Q: The target is a CopG-like ribbon-helix-helix domain-containing protein from Cyanophyceae.

Target sequence: MKRLAGYLPDPVFEYLEKWAEEENRSLSSLVGFVLERAVRERQKERGETMPSKSEPLPDYKNLAQVVMHHLSKLVDSGKFPNGRLKELMSGAAPTEVEVLRIALICGLTEEYVSSLPLNGGSNAKSTSRTK

Starting antibody Fv, numbered sequentially along its heavy (HC) and light (LC) chains: VH: QVQLVQSGAEVKKPGASVKVSCKASGYTFTNYLMHWVRQAPGQGLEWMGRILVQQGVTKYAPRLQDRVTMTRDTSTSTVYMELSSLRSEDTAVYYCARSLTFKNIYWGQGTTVTVSS VL: DVVMTQSPLSLPVTLGQPASISCKSSQSLLDSDDDTILNWFQQRPGQSPRRLIYWISKLDSGVPDRFSGSGSGTDFTLKISRVEAEDVGVYYCMQAESNLPTFGQGTRLEIK

A: All structures and outcomes here are computed from models of the interface, not measured.

Q: What does HC L100W do?

A: It is computed to be strongly unfavorable against the start. HC L100, in CDR-H3, rests against target E110 and E111 while its backbone hydrogen-bonds to target E96. The variant cannot be placed reliably, but tryptophan is plausibly too bulky this close to the target's helices.

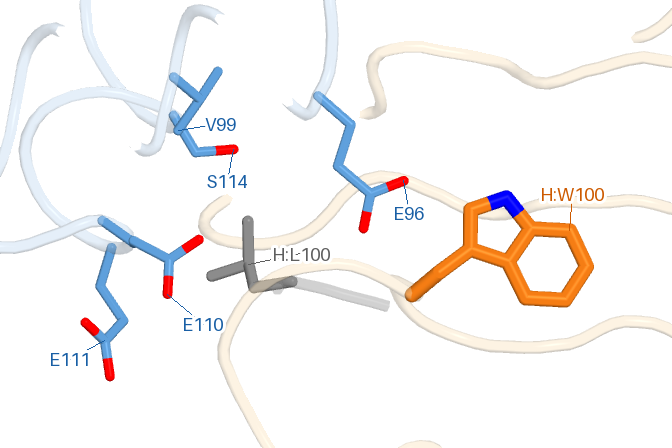
HC L100W near target E96, E110 and E111, with the old side chain gray, the new one orange and target residues blue. Only one of the repeated predictions is pictured each time, with dashes for its possible hydrogen bonds; the text counts only contacts that most of the models share.

Q: How about HC V57I with LC L30V?

A: The pair is computed to be unfavorable, so the start remains the incumbent. HC V57 in CDR-H2 sits against target A93, and LC L30 in CDR-L1 only grazes target R101. Both swaps are conservative, and with no dependable new structure, the contacts do not explain the loss.

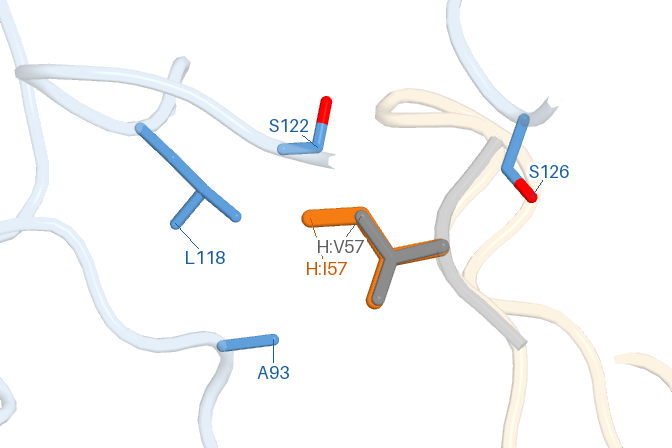
HC V57I beside target A93 and L118.

Q: And two tyrosines, LC D35Y and LC W55Y?

A: This design is computed to be unfavorable. LC D35 in CDR-L1 forms a salt bridge with target K79, while LC W55 in CDR-L2 lies against target L100. The new arrangement is uncertain. Losing the negative charge or shrinking the aromatic surface could each be responsible.

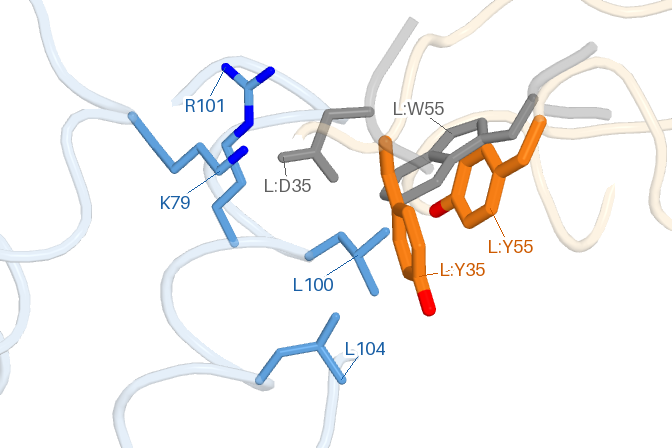
LC D35Y and LC W55Y with target K79, L100, R101 and L104.

Q: What happens with HC G56T and HC T58S?

A: Together they are computed to be unfavorable. In CDR-H2, HC G56 just brushes target S126 and T127, and HC T58 makes no lasting contact. No clear binding mode emerges. Glycine may allow a loop shape that threonine resists, though neither swap is tested alone.

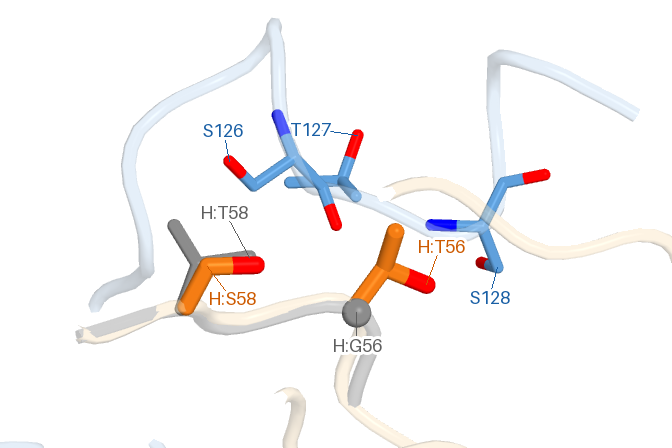
HC G56T and HC T58S near target S126, T127 and S128.

Q: How does HC N31E fare?

A: It is computed to be highly unfavorable. HC N31 in CDR-H1 touches target E111 and makes a backbone hydrogen bond to target S114. The variant's contacts are unresolved, but a glutamate here would probably bring like charges together.

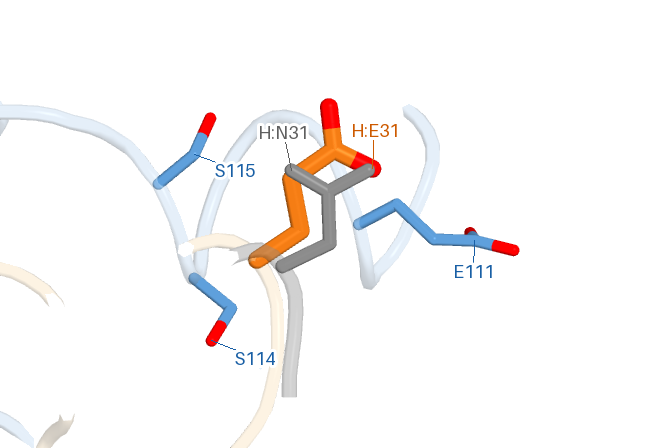
HC N31E with target E111, S114 and S115.

Q: What about HC T101Y plus HC F102I?

A: That combination is computed to be unfavorable. Both original CDR-H3 residues contact target L100 and hydrogen-bond through their backbones to target E110, and HC F102 also reaches target L104. Reshaping both may spoil the fit to this hydrophobic patch, although there is no trustworthy pose to confirm it.

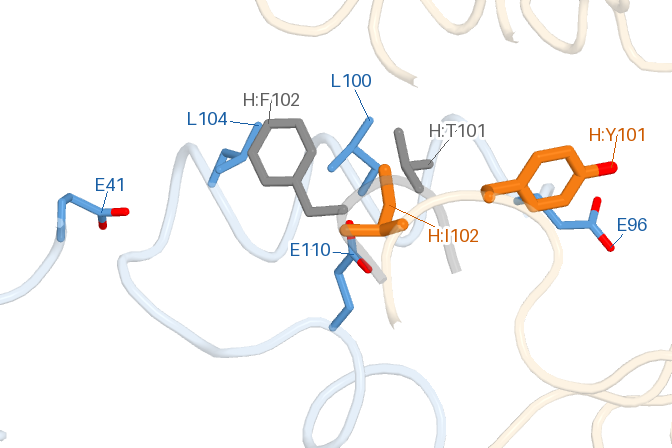
HC T101Y and HC F102I with target E96, L100, L104 and E110.

Q: And HC Q54L alongside LC W55Y?

A: The result is computed to be markedly unfavorable. HC Q54 in CDR-H2 lies against target S115, a polar neighbor that may suit glutamine better than leucine. LC W55Y again alters the ring facing target L100. The design has no reliable placement, and the cost cannot be divided between the swaps.

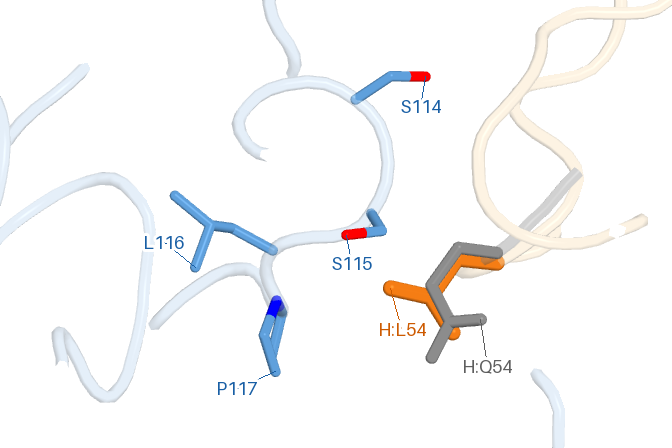
HC Q54L beside target S114, S115, L116 and P117.

Q: What comes of HC L33F?

A: This swap is computed to be strongly favorable, and the design becomes the incumbent. Leucine at this CDR-H1 position contacts target E96, whereas phenylalanine reaches target V99 as well, suggesting that the ring fills spare hydrophobic space. The antibody also shifts. HC L52 now meets target S114, and HC Q55 touches target P117 while giving up its hydrogen bond to the target S114 backbone.

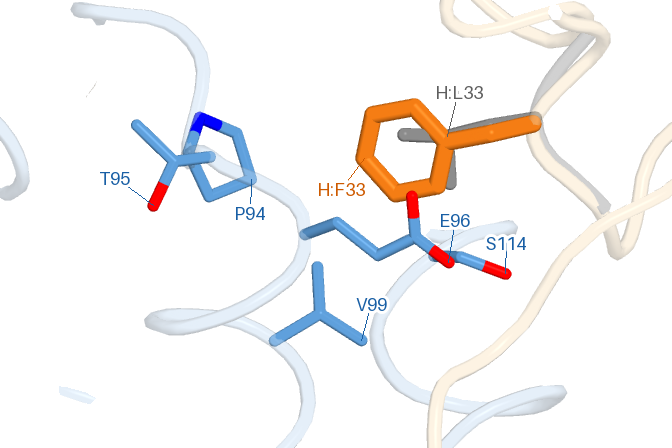
HC L33F among target P94, T95, E96 and V99.

Q: From there, what does HC F33T do?

A: Relative to the new incumbent, it is computed to be unfavorable. Threonine still touches target E96 but loses target V99, probably because it is too short. As the pose moves, HC S99 loses its hydrogen bond to target E96. New ones, from HC N31 to target E111 and from HC Q55 to the target S114 backbone, apparently do not compensate.

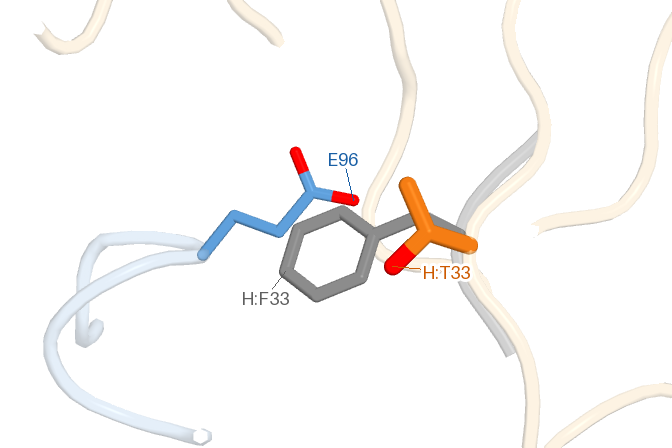
HC F33T next to target E96.

Q: And HC F33D?

A: Aspartate is computed to be severely unfavorable. Its contacts cannot be assigned, but it removes the ring that reaches target V99 and would put a negative charge beside target E96. That may be why it fares worse than neutral threonine.

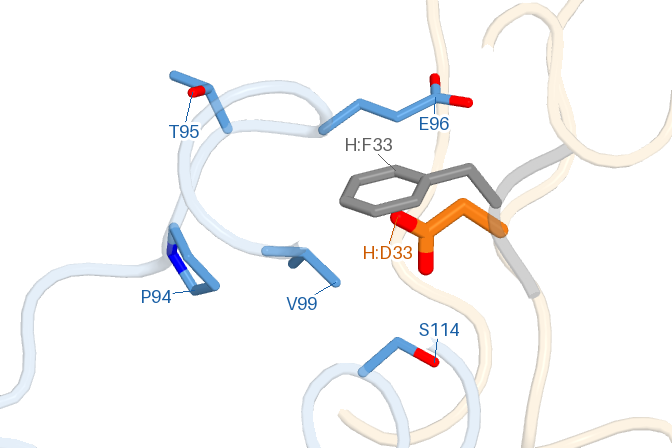
HC F33D with target T95, E96 and V99.

Q: Keeping HC F33, what about HC T101Y alone?

A: It is computed to be unfavorable. Tyrosine retains both the contact with target L100 and the backbone hydrogen bond to target E110, so the contacts leave the decline unexplained.

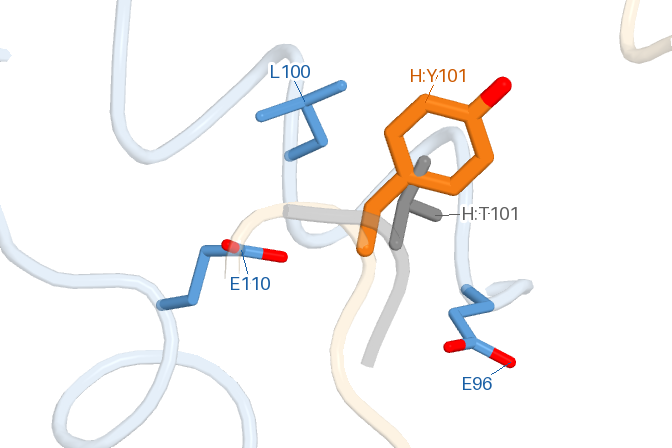
HC T101Y with target E96, L100 and E110.

Q: How does HC T101K compare with the incumbent?

A: Lysine is computed to be very unfavorable, and the model settles on no convincing pose. A positive charge might seem to suit the nearby glutamates, but threonine sits against target L100 with its backbone bonded to target E110. A long, charged side chain may not fit there.

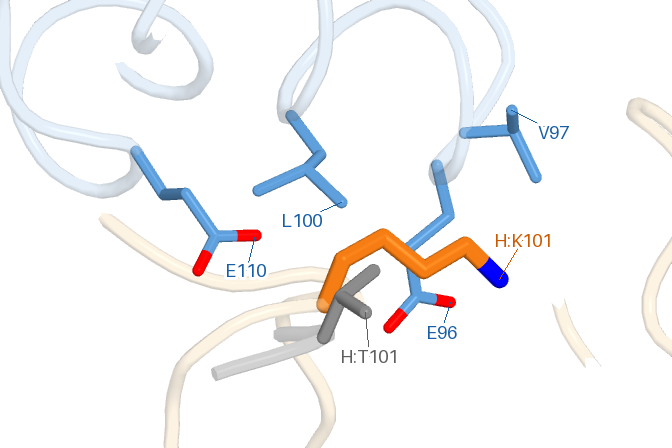
HC T101K near target E96, V97, L100 and E110.

Q: What about HC T101S with LC N99D?

A: The pair is computed to be favorable, and both swaps join HC F33 in the incumbent. Serine still contacts target L100 and hydrogen-bonds to target E110. The backbones of HC S101 and HC F102 gain hydrogen bonds to target E96, and HC K103 gains a salt bridge with target E110. In CDR-L3, LC D99 rests on target T95 as asparagine did.

Some contacts lapse: HC Y32 with target E111, HC L52 with target S114, and HC Q55 with target P117. The smaller serine may let CDR-H3 settle closer, but neither swap can be credited alone.

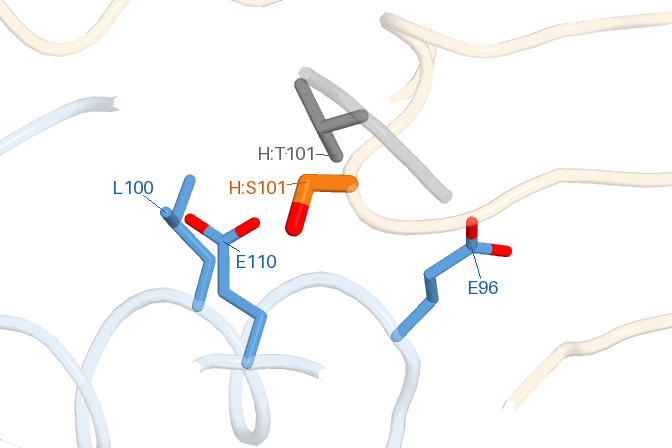
HC T101S with target E96, L100 and E110.

Q: What does HC L52K do?

A: It is computed to be favorable and is carried forward. This CDR-H2 lysine keeps leucine's contact with target P94 and adds a hydrogen bond to the target S114 backbone. Its hydrocarbon stem likely stands in for leucine while its amine reaches a carbonyl. The pose adjusts too, so that HC N31 hydrogen-bonds to target E111 and HC Y32 touches that residue again.

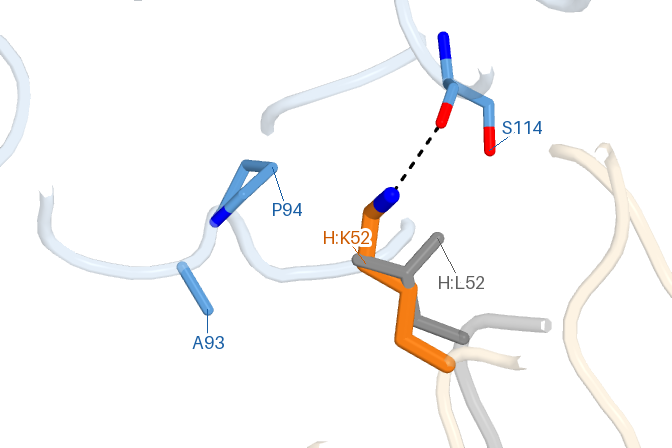
HC L52K with target A93, P94 and S114.

Q: Which design ranks best overall?

A: The one carrying HC L33F, HC L52K, HC T101S and LC N99D. It is computed to be far more favorable than the start, with a confidently predicted interface.

Its sequence: VH: QVQLVQSGAEVKKPGASVKVSCKASGYTFTNYFMHWVRQAPGQGLEWMGRIKVQQGVTKYAPRLQDRVTMTRDTSTSTVYMELSSLRSEDTAVYYCARSLSFKNIYWGQGTTVTVSS VL: DVVMTQSPLSLPVTLGQPASISCKSSQSLLDSDDDTILNWFQQRPGQSPRRLIYWISKLDSGVPDRFSGSGSGTDFTLKISRVEAEDVGVYYCMQAESDLPTFGQGTRLEIK

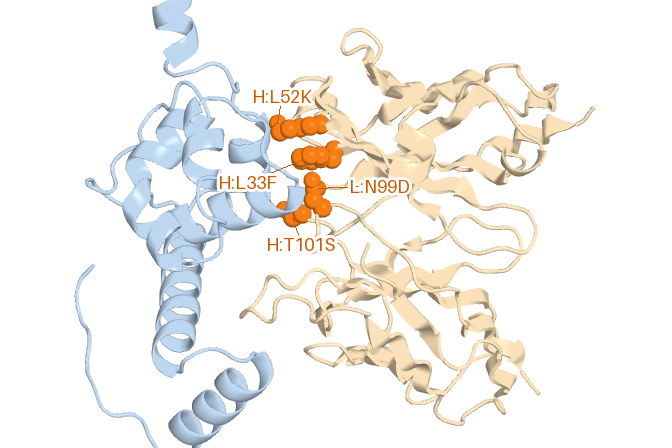
The whole final complex, with the target pale blue, the binder pale orange and side chains that differ from the start as orange spheres.

Q: So what does this target want from a binder?

A: The predictions favor hydrogen-bond donors around target E96, supplied by HC H35, HC S99 and the backbone of HC residues 100 to 102. They also favor matched charges, with HC K103 facing target E110, and LC D35 and LC E97 facing the basic patch of target K79 and R101. Among the variants, they prefer an aromatic ring at HC 33 that reaches target V99, a lysine at HC 52 that reaches the target S114 backbone, and a small polar residue at HC 101, with serine assessed only alongside LC D99.

They argue against acids at HC 31 or 33, threonine at HC 33, tryptophan at HC 100, and tyrosine or lysine at HC 101. Keeping LC W55 against target L100 also looks prudent, though that evidence comes only from paired swaps.